# Mutations in a minibinder against a polyubiquitin-like protein

The site on this polyubiquitin-like target poses a mixed chemical problem. Its strands expose leucine, isoleucine and valine side chains, while arginines, lysines and other polar groups lie close by. A binder must cover the nonpolar surface while accommodating those charges.

Target sequence: MGKIFQVIIYGLRDEKIIIDLGSTEEEMNNTTVLELKTKIVLRLPGNSDSPEDLRLIFANKELKDSAKLSDYQIKDNSVILMILRLPGKN

Starting minibinder, 65 residues: SLRFKRVDLPDGTRVYVAIEEDENGYEDQYLALKVNGRWKVLYPNEYSDEYYSENYNVPESEIIQ

Modelled complex:
């Protein structure tokens, strides 16, 4: 059985989503933040918006869509907070 | 009105979120950092990767969990 690399997504109301990022560390490290957001949105119920409306926080830094998870030193089983961004501000 | 919430994540990370309710009752949420005894709320800039920020004095008793 191969290892599954994953991250734990936590919401403001104690939502918890586990996202599988592949069977190798290289697959996880090369995943972009936007790809991660896409995977998260697919797991959200019902009226989910597009991935760009989702904001992710790790180590008190907001993750940029074009960056790779490894740019923020995100590892297997890292905990990431998700928050929603409403359209139309600024 | 701006509200502040503390989130205690299972890895021991503590994250603060500023919550702003708009005129229609929807809530905008922003990362908040405590810097030099004041709360810095980070607002994303639509045209760049930079944030602009505002500072707030918030008593600890008013931060919800």

All structures and reported changes in binding are computational estimates rather than measurements. Each variant is made from, and compared with, the working design, meaning the best one so far. Target residues are labelled as such, and all others belong to the binder.

## Glycine in place of Asp11, glutamate in place of Leu42, aspartate in place of Glu46

Versus the starting design, this variant is predicted to bind far worse. Originally, loop residues Asp11 and Glu46 rest against target Val79 and Asn90, respectively, and Leu42 grazes target Arg55. The variant has no reliable modelled placement, and the three effects cannot be separated.

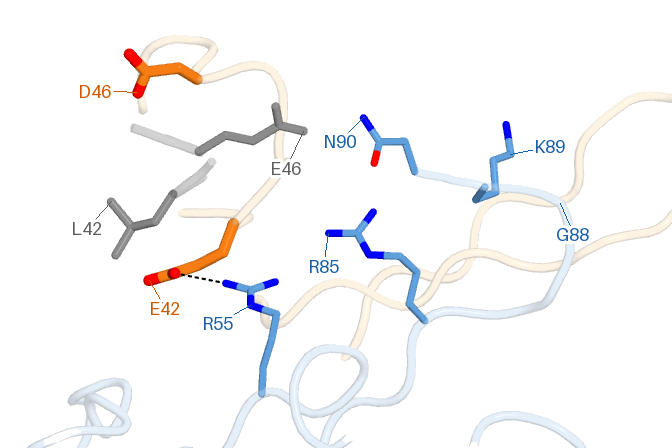
Glutamate in place of Leu42 and aspartate in place of Glu46 near target Arg55 and Asn90, with old side chains gray, new ones orange and target residues blue. Only one of the repeated predictions is pictured each time, with dashes for its possible hydrogen bonds; the text counts only contacts that most of the models share.

## Leucine in place of Trp39

Next to the working design, the Leu39 variant is predicted to bind better, and it is carried forward. Neither side chain at this strand 5 position holds a lasting target contact, so the benefit is probably indirect. Elsewhere, Val17 gains packing against target Ile83, while Pro44 loses contact with target Arg85.

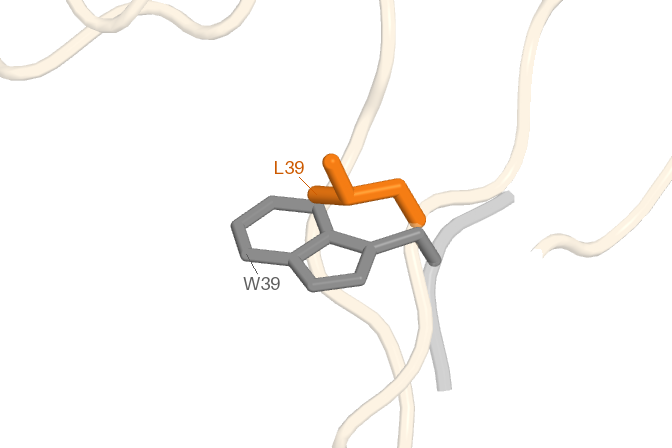
Leucine in place of Trp39, with no target residue close enough to draw.

## Proline in place of Tyr30

With this mutation, computed binding is far worse. Tyr30 in strand 3 lies against target Arg55, whereas the proline variant yields no dependable complex. Proline lacks a backbone NH and restricts backbone angles, so it may distort the strand.

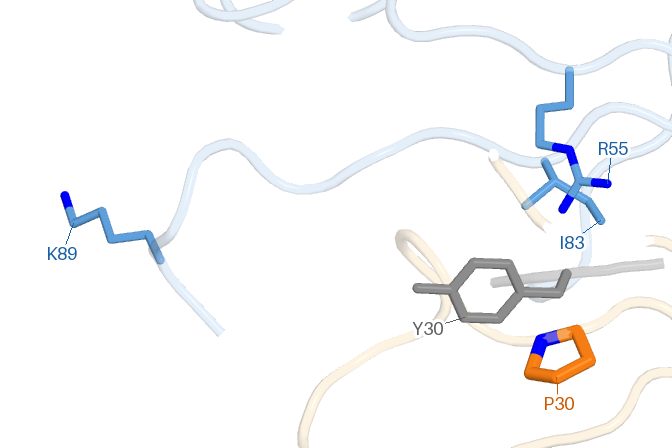
Proline in place of Tyr30, with target Arg55, Ile83 and Lys89.

## Lysine in place of Asp22

Given this lysine, the binder is predicted to bind better, and the mutation is kept. Asp22 in strand 2 only brushes target Lys89, and Lys22 makes no persistent contact, so local contacts do not explain the gain. Elsewhere, Leu31 now meets target Asn60 and Asp49 meets target Lys64.

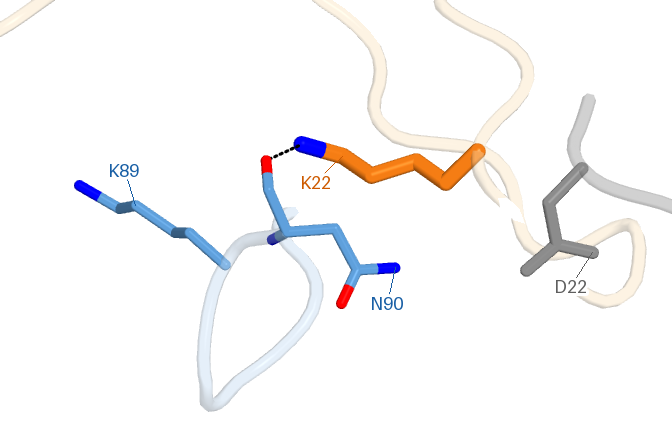
Lysine in place of Asp22, with target Lys89 and Asn90.

## Proline in place of Val7

For the Pro7 variant, predicted affinity falls sharply. Val7 has only marginal contact with target Leu12 and Leu81, yet the variant cannot be placed with confidence. Disruption of strand 1 is a likelier cause than lost packing.

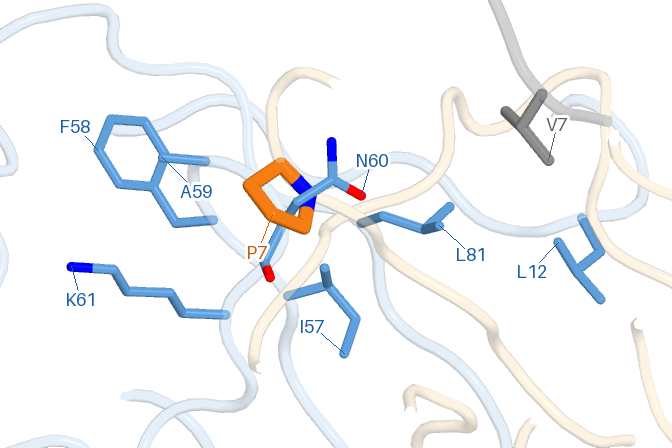
Proline in place of Val7, laid onto the earlier design's pose, with target Leu12, Ile57 and Leu81.

## Glutamine in place of Lys22, valine in place of Gln29, glutamate in place of Asp49

Versus the working design, this combination is predicted to bind worse. In strand 3, Val29 retains packing against target Leu12 and Ile83 but loses the packing and hydrogen bonds that Gln29 makes with target Leu84. Glu49 loses the loop's salt bridge to target Lys64, and position 22 still has no regular partner. Either loss could contribute.

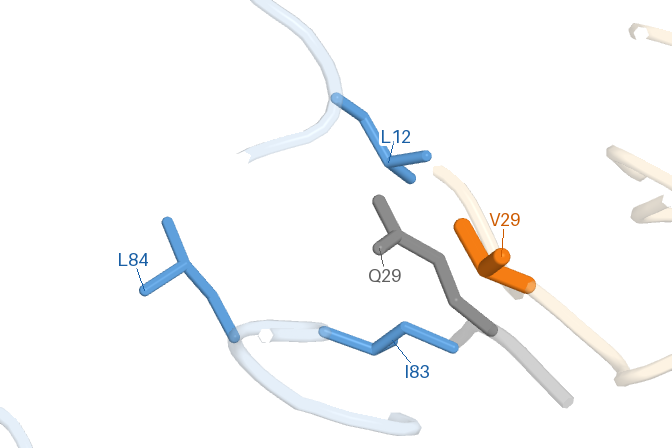
Valine in place of Gln29, with target Leu12, Ile83 and Leu84.

## Histidine in place of Gln29, arginine in place of Tyr30, glycine in place of Glu46

Under these mutations, modelled binding is better, and all three enter the working design. His29 preserves glutamine's contacts, including its hydrogen bonds to the backbone of target Leu84. Arg30 still lies against target Arg55, despite their like charges, and adds a hydrogen bond to the backbone of target Asn90. Position 46 has no stable contact before or after.

Asp28 gains a hydrogen bond to the backbone of target Leu86 and packing against target Lys89, which the like-charged Lys22 also approaches. A closer hold on the target's C-terminal tail may explain the gain, but no single mutation can be credited.

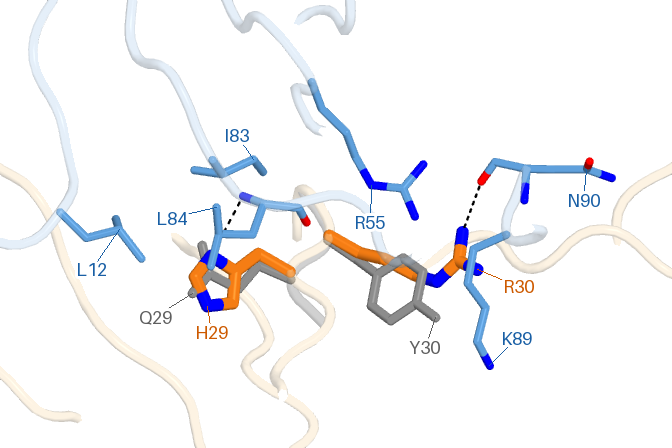
Histidine in place of Gln29 and arginine in place of Tyr30, with target Arg55, Leu84 and Asn90.

## Tyrosine in place of Val15, proline in place of His29, tyrosine in place of Arg30

Given these mutations, the binder is expected to bind far worse. Tyr15 keeps valine's contact with target Leu81 and also reaches target Ile57, Ala59 and Asn60. However, Pro29 loses the hydrogen bonds to target Leu84, and Tyr30 loses the one to target Asn90. The binder shifts, and the Arg14 backbone releases target Asn60. These losses apparently outweigh the added contacts.

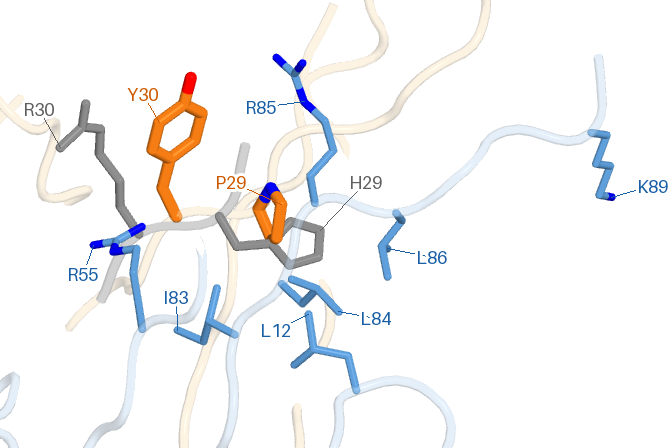
Proline in place of His29 and tyrosine in place of Arg30, with target Arg55, Ile83 and Leu84.

## Tyrosine in place of Ile19, Glu27 and Arg30

For this variant, expected affinity falls steeply. Position 19 remains peripheral, and Tyr27 trades faint contacts for packing against target Gly88 and Lys89. Tyr30 loses the hydrogen bond to target Asn90 and scarcely reaches target Arg55. The binder moves, separating Val17 from target Ile83, though which mutation drives this is unresolved.

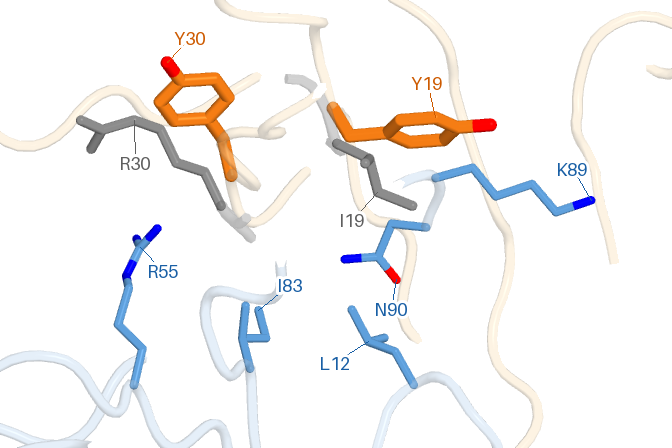
Tyrosine in place of Arg30 and Ile19, with target Leu12, Arg55 and Asn90.

## Valine in place of Asp11

Versus the working design, the Val11 variant is predicted to bind far worse. Asp11 touches target Val79, which might seem to invite a nonpolar replacement, but no credible complex emerges. Aspartate often stabilizes turns that branched valine fits poorly, so it may be shaping this loop. The earlier variant containing Gly11 is consistent with that reading.

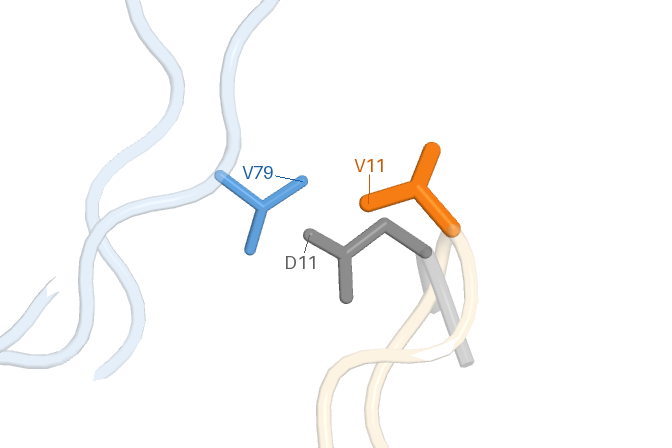
Valine in place of Asp11, with target Val79.

## Tryptophan in place of Val17

With this mutation, computed binding is far worse. Val17 in strand 2 fits against target Leu12 and Ile83, while the variant finds no well-defined position. Tryptophan is also hydrophobic, but its ring system is probably too large for the space.

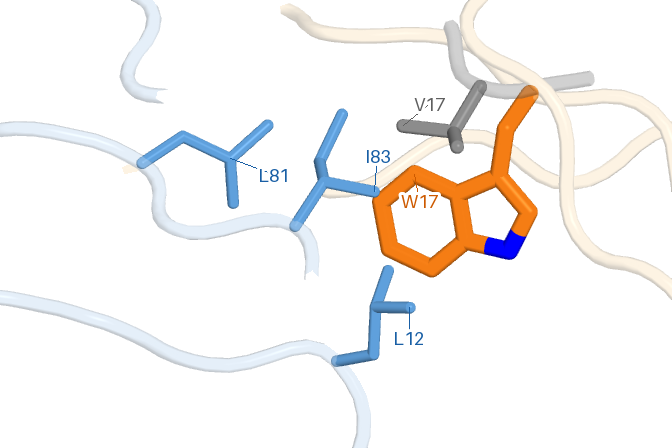
Tryptophan in place of Val17, with target Leu12, Leu81 and Ile83.

## Methionine in place of Asp28

Given this methionine, the binder is predicted to bind far worse. Asp28 in strand 3 forms a salt bridge with target Arg55, hydrogen-bonds to the backbone of target Leu86, and lies against target Leu86 and Lys89. Uncharged methionine sustains none of this, and neighboring His29 loses its backbone pairing with target Leu84. A regained salt bridge between Asp49 and target Lys64 does not compensate.

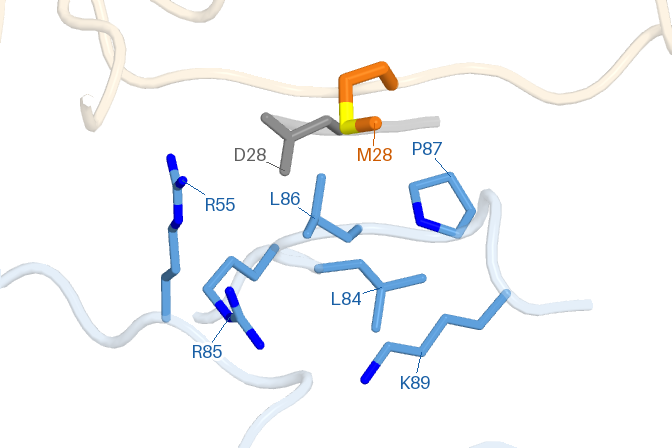
Methionine in place of Asp28, with target Arg55, Leu86 and Lys89.

## Valine in place of Lys5

For the Val5 variant, predicted affinity falls. Lys5 in strand 1 rests against target Leu12, which the shorter valine hardly reaches, although Val7 gains packing with target Leu81. Lysine's length, its charge or both may matter.

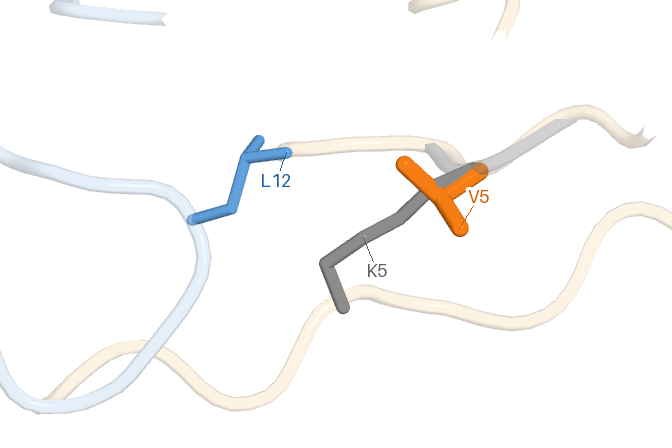
Valine in place of Lys5, with target Leu12.

## Histidine in place of Thr13, glutamate in place of Asp28, glutamine in place of Pro44

Versus the working design, this combination is expected to bind worse. Glu28 keeps the salt bridge to target Arg55 but not the hydrogen bond to target Leu86. His13 gains contact with target Ala59, while Gln44 and Arg30 lose their links to target Asn90. The retained charge may explain why the decline is smaller than with methionine, though the other mutations confound the comparison.

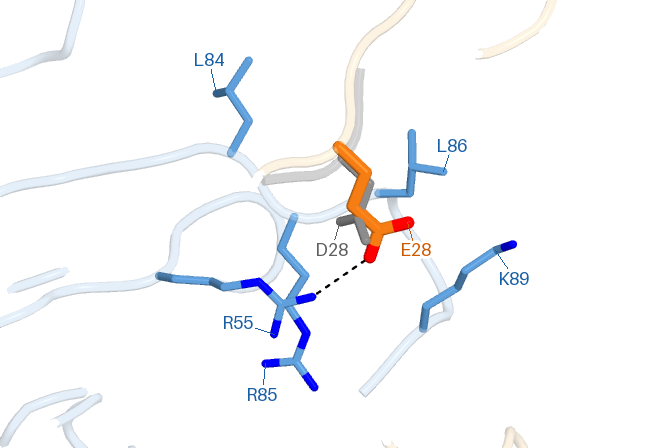
Glutamate in place of Asp28, with target Arg55, Arg85 and Leu86.

## Valine in place of Asp28

With this mutation, modelled binding is far worse. Valine still touches target Leu86, but its side chain can form neither the hydrogen bond nor the salt bridge. Arg30 also loses its packing against target Arg55. Nonpolar contact appears to be a poor substitute for the carboxylate.

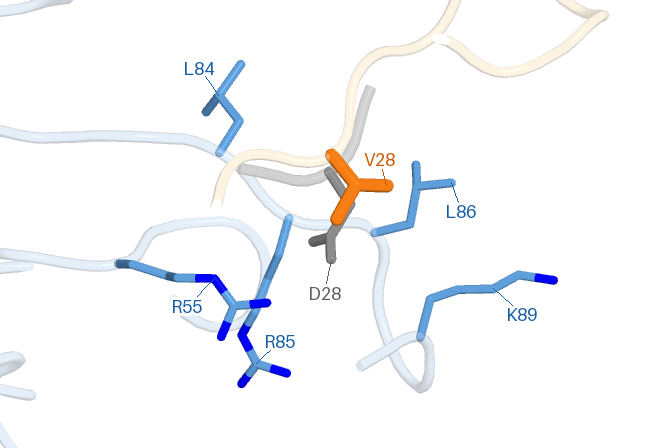
Valine in place of Asp28, with target Arg55, Leu86 and Lys89.

## Tyrosine in place of Glu27, isoleucine in place of His29, tyrosine in place of Arg30

Given these mutations, the binder is predicted to bind worse. Tyr27 and Ile29 both settle against target Leu86, but the hydrogen bonds from position 29 to target Leu84 and from position 30 to target Asn90 disappear. Val17 also leaves target Leu12 and Ile83. The new packing seems insufficient to offset these losses.

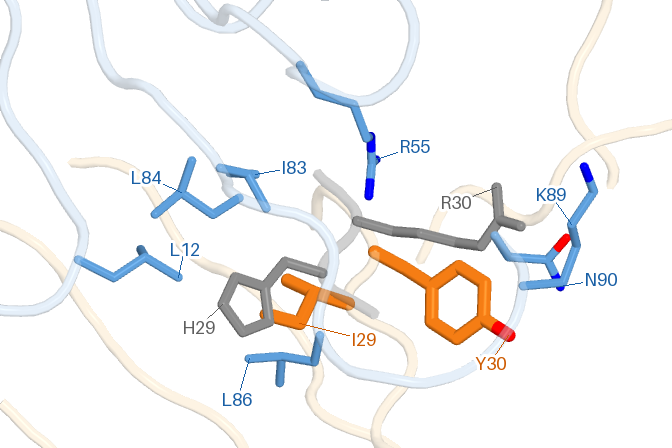
Isoleucine in place of His29 and tyrosine in place of Arg30, with target Arg55, Leu84 and Leu86.

## Asparagine in place of Lys5, leucine in place of Asp28, histidine in place of Arg30

For this variant, computed affinity falls sharply. The original residues engage target Leu12, Arg55 and the tail, and the variant gives no trustworthy arrangement to compare. Judging from the single mutations at position 28, losing the carboxylate could suffice, but its share is not isolated here.

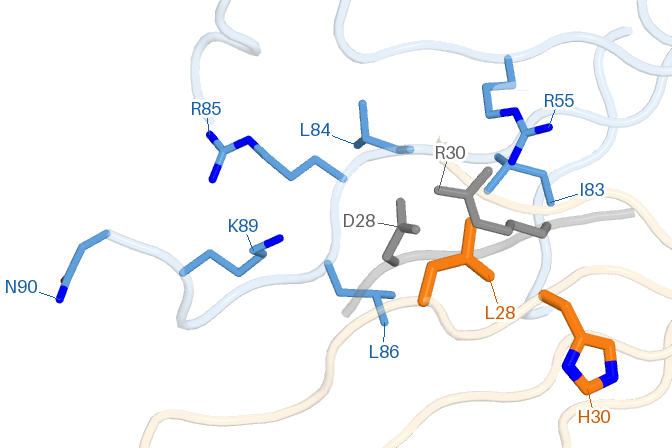
Leucine in place of Asp28 and histidine in place of Arg30, with target Arg55, Leu86 and Asn90.

## Leucine in place of Lys5

Versus the working design, the Leu5 variant is predicted to bind worse. Leucine preserves the packing against target Leu12, so the contacts do not explain the decline. Together with the valine result, this suggests that lysine contributes more than reach, perhaps through its charge.

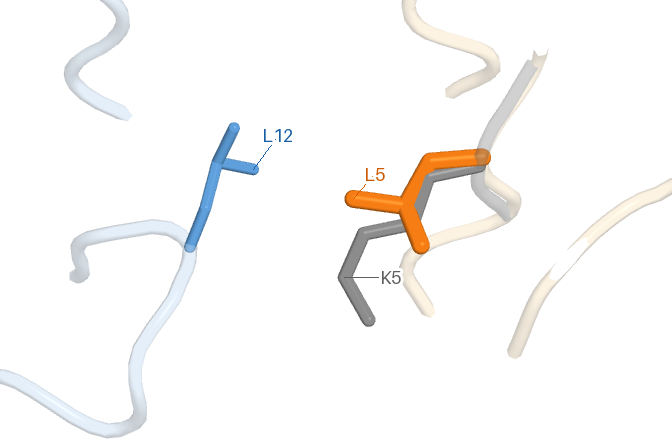
Leucine in place of Lys5, with target Leu12.

## The final design and what the predictions favor

The best design overall carries lysine in place of Asp22, histidine in place of Gln29, arginine in place of Tyr30, leucine in place of Trp39 and glycine in place of Glu46. It is predicted to bind far better than the start, with a confidently modelled interface.

Final sequence: SLRFKRVDLPDGTRVYVAIEEKENGYEDHRLALKVNGRLKVLYPNGYSDEYYSENYNVPESEIIQ

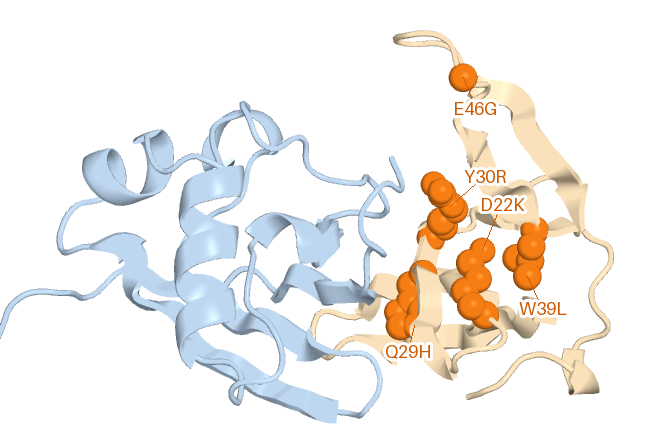
The whole final complex, with the target pale blue, the binder pale orange and side chains that differ from the start as orange spheres.

The predictions favor compact nonpolar side chains over the target's hydrophobic surface. Leu9 and Pro10 cover target Tyr10 and Val79, Val15 covers target Leu81, Val17 meets target Leu12 and Ile83, and Leu31 meets target Ile57. Of these, only Val17 is tested by a single mutation.

At positions 28 to 30 of strand 3, they favor polar side chains. The clearest preference is aspartate at position 28, which engages both target Arg55 and the backbone of target Leu86. Evidence from combined mutations also supports histidine or glutamine at position 29, bonding to target Leu84, and arginine at position 30, reaching target Asn90. Elsewhere, Lys5 and Asp11 fare better than the replacements tried.

The predictions disfavor proline within strands 1 and 3, a bulky ring at position 17, and nonpolar replacements that sacrifice hydrogen bonds to the target's tail.